# Nanobody variants against methylated-DNA--protein-cysteine methyltransferase

The target was methylated-DNA--protein-cysteine methyltransferase from the Terrabacteria group.

Target sequence: MKIGYDIYDSPIGLIHVVVDEIGARKVEIFEEDWIKYKNKHEFILKDVELCKDVILQLDEYFKGKRKNFSIPLSIEGTQFRKKVWEALQDIPYGETRNYLQIAEAIGNPKAVRAVGQANRSNQLPIIIPCHRVIGKSGNLVGFAGNRTPTQKLLLEIEGVNVDK

Starting nanobody, numbered sequentially: EVQLVESGGGLVQPGRSLTLSCAASGFTVDLLPMTWYRQAPGKQRELVAFIRKGFIKYADSVKGRFTISRDNAKNSIYLQMNSLRPEDTALYYCAAFAVGNGGGPEPQYYWGQGTQVTVSS

Computed backbone of the complex, before any changes:
């Protein structure tokens, strides 16, 4: 299967994207995580043409010209995790939800903890907007582990005021 | 050590202009995302303007009235505020967004102390 990566120099730093013949497979927004990923997948080489549509849409997003992505996704996970990721994609640009609201949206309001785990396992941050999920009190938890300053900047780019 | 020092705040009448300055030390202003925030009494702190390389963003409430700029020679950013309104009254902060040190990719913010802008007749 054809697979490649490219790099986008964004307002939040270097973003690495991995694209295969199915679609977007990985988005890494933290350099340390990219190094770990690349070390385990040394065969994946830079491929500007394969990645160009994903890079273009990210650029449009950060420039405020795109609020929704139209990118095929090449993601793997349990049926439950895929339902969570689909529900995340329904959160509009500039809006937020808490974990209970996502659990309700997938028809399983008792699964709040598992929704949080699915949110943290997201292979495609930004494209699947896990940054738009915040705590019930408005606190920034669960984004890429404890990378809440980056979540804050992403939300503020979308026009959401985040105090801390 | 990173420091951000805001200046240029004051009391002005509606419709007038002010220019805020933020002098940076410990890093160069063209390397990091730089933001002006404001916090009115009893309100959440909100982004006013953002600059990073070729990316500039304004809050909708200030578009067309405020302009962010960067002067690399003075290692400073500015906020030109025109057509000021009473609702622009706030404490204005300069912030820089930096990737954390110590081998981790943990980003963090550096904050100035703020400069007060009061718009009233």
């Amino acid at each position: 299967m054809k697979i490649g990566y490219d790099i986008y120099d964004s307002p939040i730093g270097l973003i690495h994207v991995v694209v295969d013949e199915i679609g977007a497979r990985k988005v890494e927004i933290f350099e340390e995580d990219w190094i770990k990923y690349k070390n385990k997948h040394e065969f994946i080489l830079k491929d500007v043409e394969l990645c160009k549509d994903v890079i273009l849409q990210l650029d449009e997003y950060f420039k405020g010209k795109r609020k929704n992505f139209s990118i095929p996704l090449s993601i793997e996970g349990t049926q439950f995790r895929k339902k969570v990721w689909e529900a995340l994609q329904d959160i509009p640009y500039g809006e937020t939800r808490n974990y209970l609201q996502i659990a309700e949206a997938i028809g399983n309001p008792k699964a709040v903890r598992a929704v949080g785990q699915a949110n943290r396992s997201n292979q495609l941050p930004i494209i699947i907007p896990c940054h738009r999920v915040i705590g019930k009190s408005g606190n920034l938890v669960g984004f890429a582990g404890n990378r809440t300053p980056t979540q804050k900047l992403l939300l503020e780019i979308e026009g959401v005021n985040v105090d801390k | 050590e990173v420091q951000l020092v805001e200046s240029g705040g004051g009391l002005v009448q509606p419709g007038r202009s002010l220019t805020l300055s933020c002098a940076a030390s410990g890093f160069t202003v063209d390397l990091l995302p730089m933001t002006w925030y404001r916090q009115a009494p009893g309100k959440q702190r909100e982004l006013v303007a953002f600059i990073r390389k070729g990316f500039i963003k304004y809050a909708d409430s200030v578009k067309g009235r405020f302009t962010i700029s960067r002067d690399n020679a003075k290692n400073s950013i500015y906020l030109q505020m025109n057509s000021l309104r009473p609702e622009d009254t706030a404490l204005y902060y300069c912030a820089a967004f930096a990737v954390g040190n110590g081998g981790g990719p943990e980003p963090q913010y550096y904050w100035g102390q703020g400069t007060q802008v009061t718009v009233s007749s």

Every structure and change in binding described here was a computational prediction, unconfirmed by measurement.

## Y109R

We begin in the binder's CDR3, where Tyr109 rested against the target's Pro149 and Lys152. With arginine in its place, the variant was predicted to bind far worse than the starting design. It could not be placed reliably, perhaps because its new positive charge was unwelcome beside Lys152.

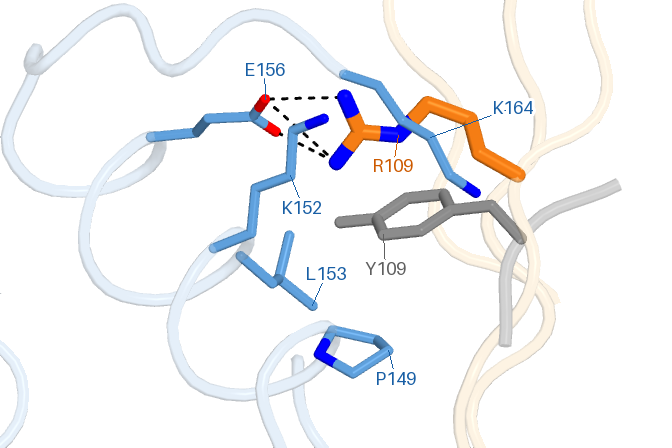
Y109R near target Pro149 and Lys152, with the old side chain gray, the new one orange and target residues blue. Each close-up shows one of several predicted models, with close polar atoms joined by dashes; only those that persist from model to model count as bonds in the text.

## F97S

In the same loop, serine replaced Phe97, which touched the target's helical Pro149, Thr150 and Leu153. This variant scored far below the start. No dependable pose emerged, but a small polar residue would probably leave that largely nonpolar patch uncovered.

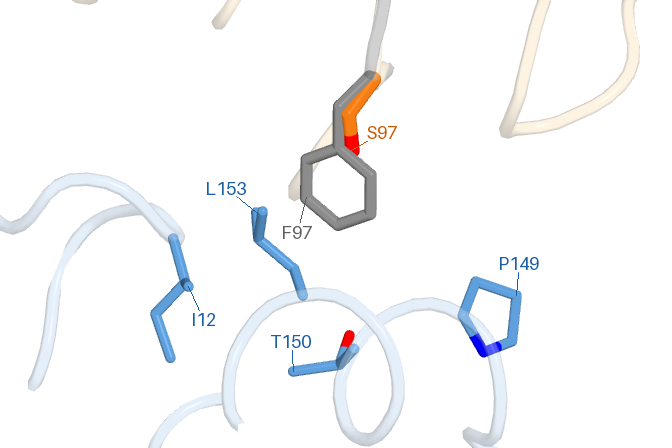
F97S laid onto the earlier pose, with target Pro149, Thr150 and Leu153.

## F55Y

Over in CDR2, Phe55 lay against target Pro11, Phe62 and Lys63, and mutation to tyrosine added a hydroxyl. That was predicted to be very harmful. The binding mode became uncertain; possibly the site had neither room nor a partner for a polar tip.

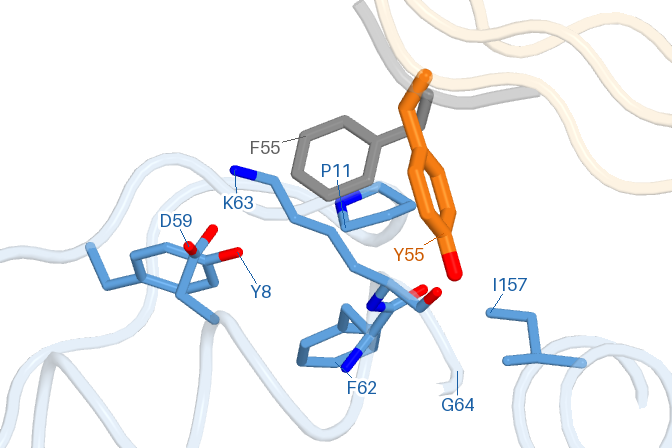
F55Y overlaid on the earlier pose, beside target Pro11, Phe62 and Lys63.

## Y109H

Back in CDR3, histidine replaced the tyrosine lying on target Pro149 and Lys152. The variant came out far behind the start in the prediction. Its contacts were unresolved, though a smaller, more polar ring might cover those residues poorly.

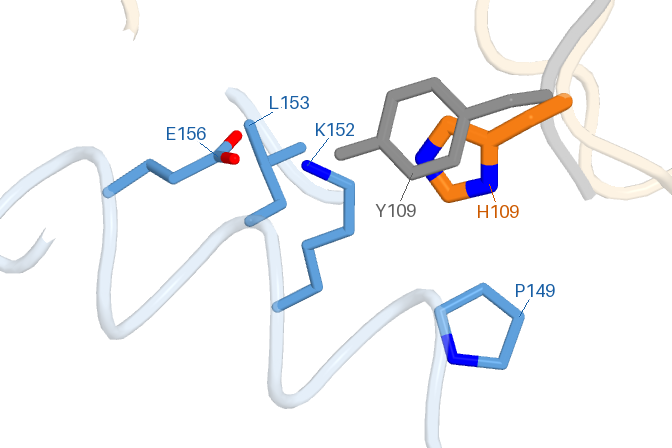
Y109H on the earlier pose, near target Pro149 and Lys152.

## Y109F

What about the hydroxyl of binder Tyr109? Phenylalanine removed it while keeping the ring that had met target Pro149 and Lys152. This variant was expected to be a weaker binder, though the drop was smaller than with arginine or histidine. It had no trustworthy pose, and since the tyrosine had shown no hydrogen bond to the target, the contacts left the hydroxyl's role unexplained.

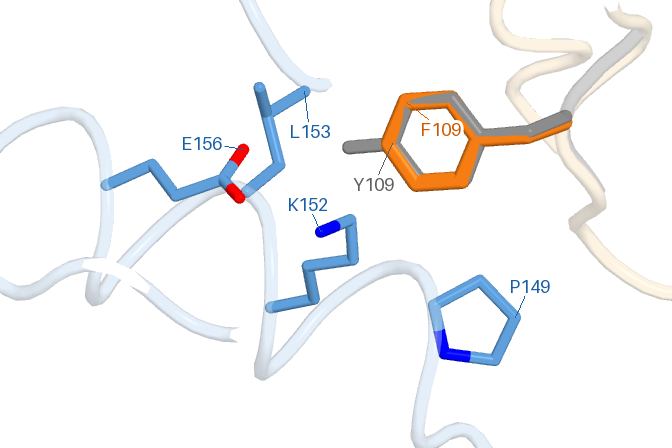
Y109F with target Pro149, Lys152 and Glu156.

## P33T

In CDR1, Pro33, which only grazed target Pro11, became threonine. The variant was predicted to bind far better and became the running best. Thr33 hydrogen-bonded to the backbone of Pro11, a likely source of the gain, since proline has no donor to offer. Elsewhere, binder Tyr37 gained packing against target Lys152, binder Phe50 reached target Ile157, and binder Gln44 hydrogen-bonded to target Asn161.

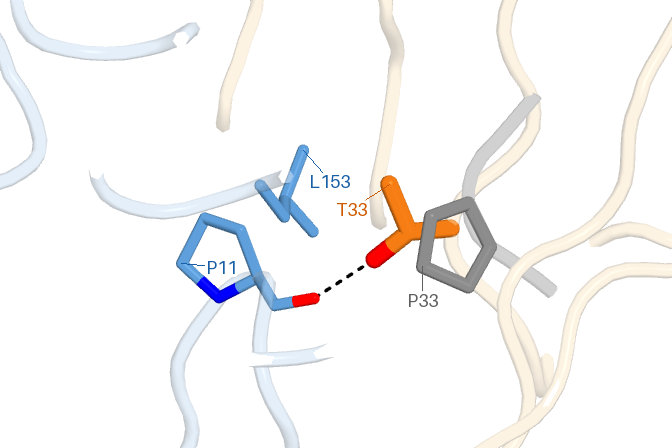
P33T with target Pro11 and Leu153.

## K53Y

With Thr33 carried forward, tyrosine replaced CDR2's Lys53, which touched target Asp9 and formed a salt bridge with it. The variant scored far below the running best. Its placement was unreliable, but losing the positive charge opposite Asp9 was a plausible cause.

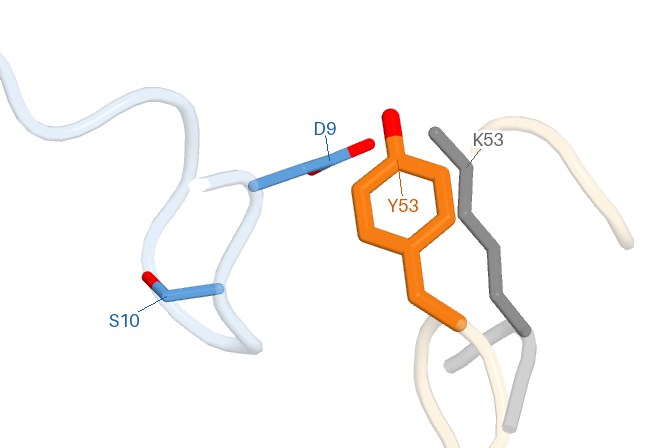
K53Y superimposed on the earlier pose, near target Asp9 and Ser10.

## F97R

Binder Phe97, now contacting target Ile12 as well as Pro149, Thr150 and Leu153, was changed to arginine. A much weaker binder was expected, and no convincing complex was found. Taken with serine, this suggested that the patch needed nonpolar bulk, which a long charged chain could not supply.

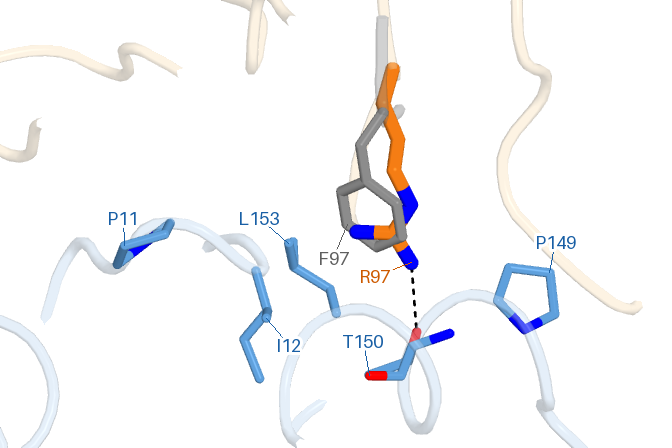
F97R among target Ile12, Pro149, Thr150 and Leu153.

## F55E

Glutamate replaced binder Phe55, whose ring sat among target Tyr8, Pro11, Phe62 and Lys63. The prediction put this variant far behind the running best, without a settled pose. Any attraction to Lys63 presumably could not repay the lost packing and the cost of burying a charge.

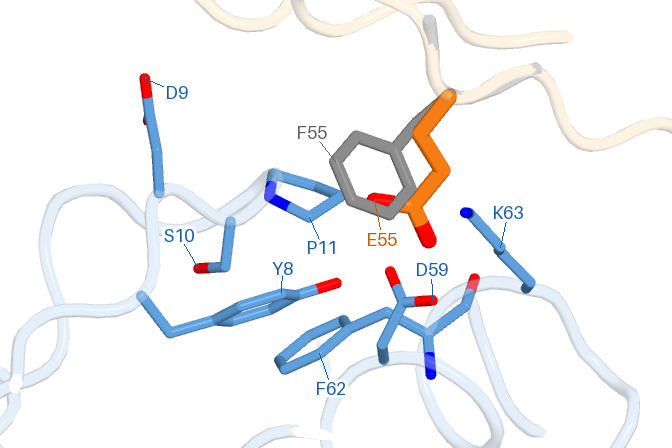
F55E laid onto the earlier pose, with target Tyr8, Pro11, Phe62 and Lys63.

## Y109N

Binder Tyr109, still against target Pro149 and Lys152, was shortened to asparagine. The mutation was predicted to be harmful. Asn109 only brushed Pro149, binder Tyr37 traded packing for a hydrogen bond with Lys152, and binder Gln44 lost its bond to target Asn161. The whole tyrosine seemed to fit best, although size alone could not explain why histidine, on the earlier background, had cost more.

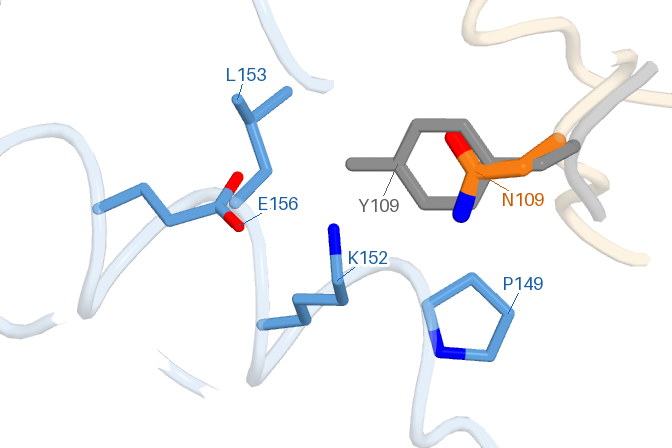
Y109N beside target Pro149 and Lys152.

## F50Y

In CDR2, Phe50 spanned target Pro11 and Ile157. Changed to tyrosine, it gave a variant that scored far below the running best. The ring kept both contacts, but hydrogen bonds disappeared between binder Gln44 and target Asn161, and between binder Lys57 and the target's Ile157 backbone. Accommodating the hydroxyl may have shifted the nanobody.

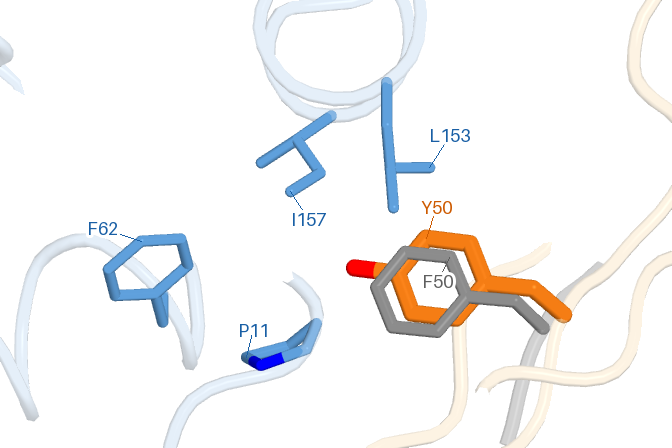
F50Y with target Pro11, Phe62, Leu153 and Ile157.

## K53F

Phenylalanine then replaced binder Lys53, the salt-bridge partner of target Asp9. This variant was predicted to bind far worse. Its contacts could not be read with confidence, but both aromatic replacements pointed to a need for the positive charge.

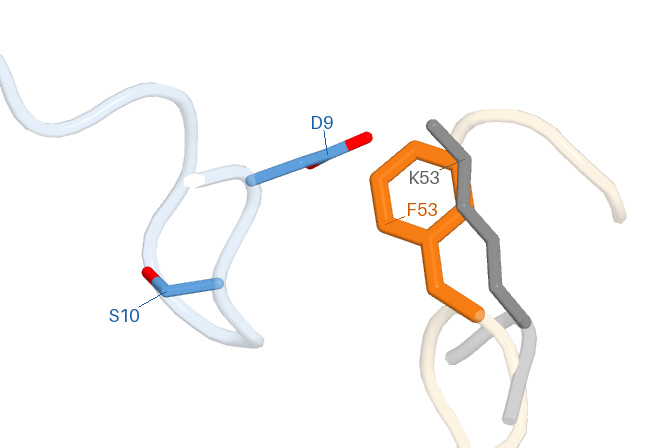
K53F on the earlier pose, beside target Asp9 and Ser10.

## R52H

Next door, binder Arg52 formed a salt bridge with target Asp9, hydrogen-bonded to the Ser10 backbone and touched Pro11. Histidine here was predicted to be harmless but no improvement, so arginine stayed. His52 kept the backbone bond and lay against Ser10 and Pro11. That packing may have offset the loss of the salt bridge and of binder Gln44's bond to target Asn161.

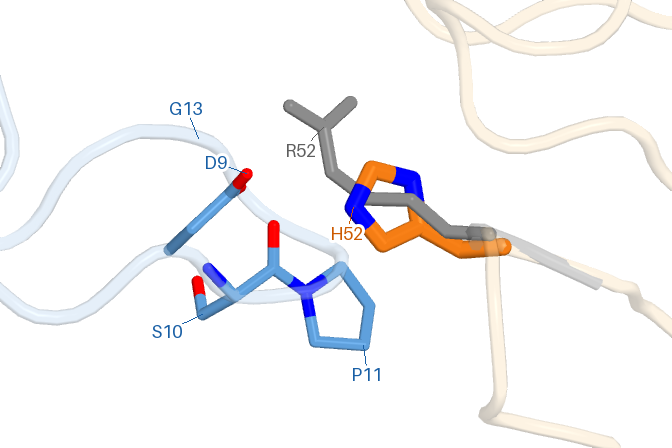
R52H with target Asp9, Ser10 and Pro11.

## G54E

Gly54 in CDR2 had no consistent contact with the target and was mutated to glutamate. The variant came out ahead in the prediction and became the running best. Glu54 sat near the similarly charged target Asp59, while binder Lys53 lost its packing against target Asp9 but kept the salt bridge. These contacts did not explain the gain.

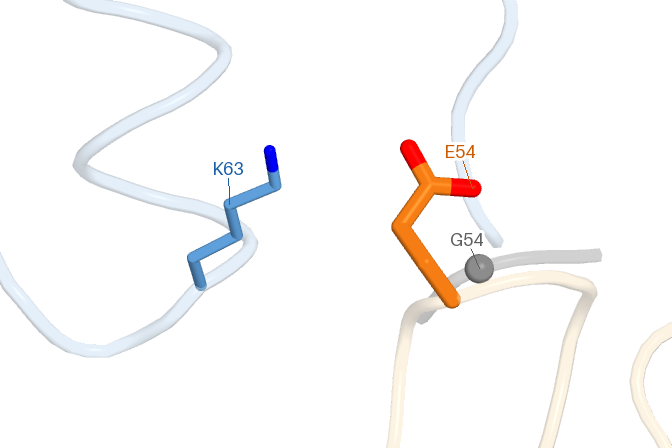
G54E near target Lys63.

## R52Y

With Glu54 in place, tyrosine replaced binder Arg52, which paired with target Asp9 and touched Pro11. This variant was expected to be a stronger binder and took over as the running best. Tyr52 hydrogen-bonded to Asp9 and lay along Asp9, Ser10 and Pro11, while framework Arg45 gained a salt bridge to target Asp163. The ring probably covered this stretch more fully than arginine or histidine while still offering Asp9 a polar partner.

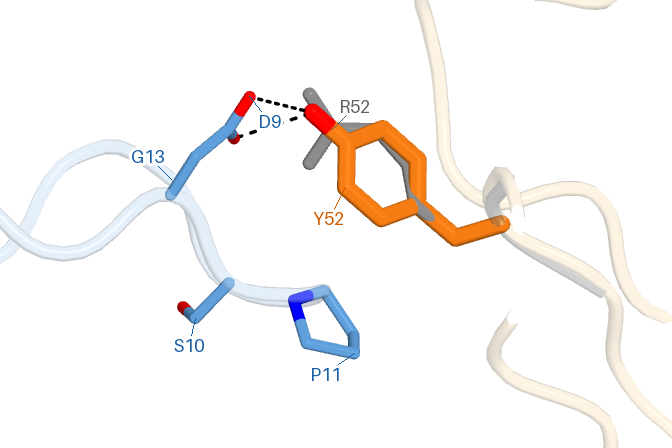
R52Y alongside target Asp9, Ser10 and Pro11.

## N101G

In CDR3, Asn101 made no lasting target contact and was trimmed to glycine. The variant scored about level with the running best and was not kept. Glycine likewise found no steady partner, suggesting that this side chain mattered little, although binder Gln44 lost its bond to target Asn161 and binder Arg45 its packing against target Asp163.

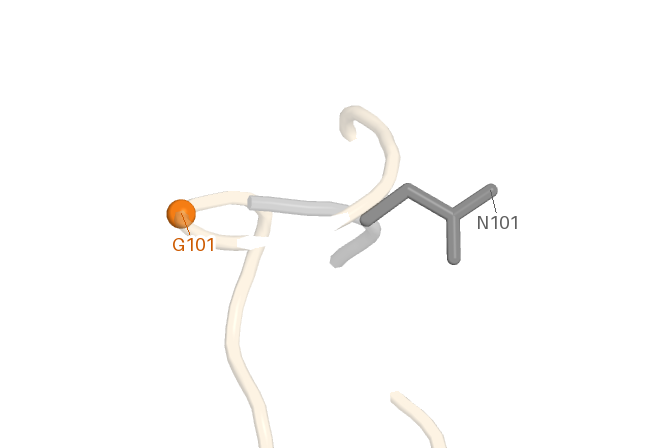
N101G, with the old binder laid onto the new pose and no target residue close enough to draw.

## F55E with Tyr52 and Glu54

In the altered CDR2, Phe55 still met target Tyr8, Pro11, Phe62 and Lys63, and glutamate again replaced it. The mutation was predicted to be very harmful, and the pose was left in doubt. The neighbouring changes had apparently not relieved the need for a nonpolar ring.

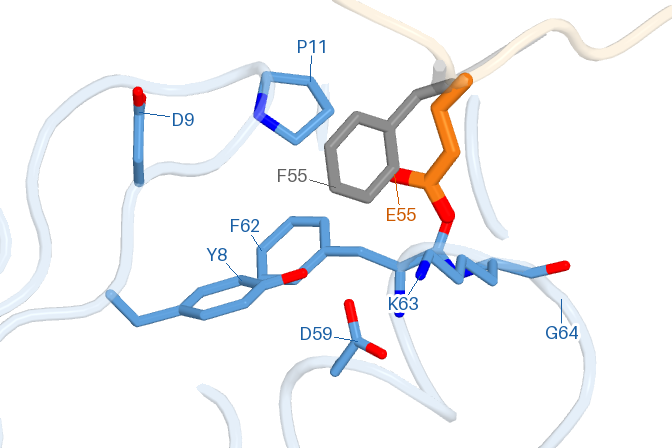
F55E overlaid on the earlier pose, among target Tyr8, Pro11, Phe62 and Lys63.

## The design and its target

The overall best carried P33T, G54E and R52Y, and was predicted to bind far better than the start.

Its sequence: EVQLVESGGGLVQPGRSLTLSCAASGFTVDLLTMTWYRQAPGKQRELVAFIYKEFIKYADSVKGRFTISRDNAKNSIYLQMNSLRPEDTALYYCAAFAVGNGGGPEPQYYWGQGTQVTVSS

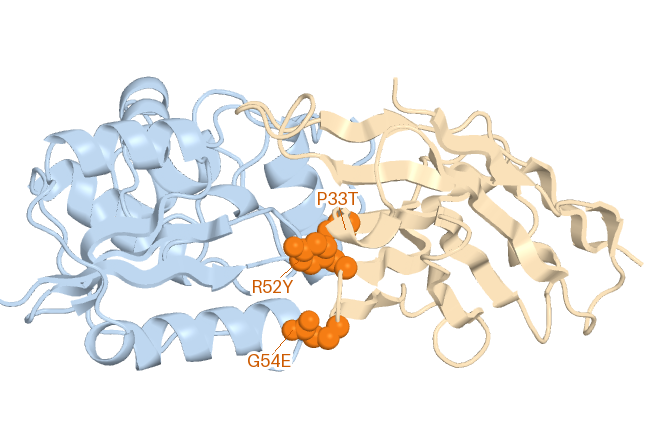
The whole complex, with the target pale blue, the binder pale orange and the side chains changed by P33T, G54E and R52Y as orange spheres.

The interface was modelled with confidence. In it, binder Glu54 also formed a salt bridge with target Lys63, a possible reason for that mutation's benefit.

So what did this target want? The predictions favored phenylalanines at binder positions 50, 55 and 97, covering the surface around target Pro11, Phe62, Leu153 and Ile157, and tyrosine at binder position 109 against target Pro149 and Lys152. Along target Asp9 to Pro11, they favored a hydrogen-bond donor at binder position 33, a hydrogen-bonding ring at 52 and a positive charge at 53, with glutamate nearby at 54. Framework contacts with target Glu156, Asn161 and Asp163 were present but never tested by mutation.

The predictions argued against adding hydroxyls to binder Phe50 or Phe55, putting polar or charged residues at 55 or 97, exchanging Lys53 for an aromatic, and every replacement tried for Tyr109.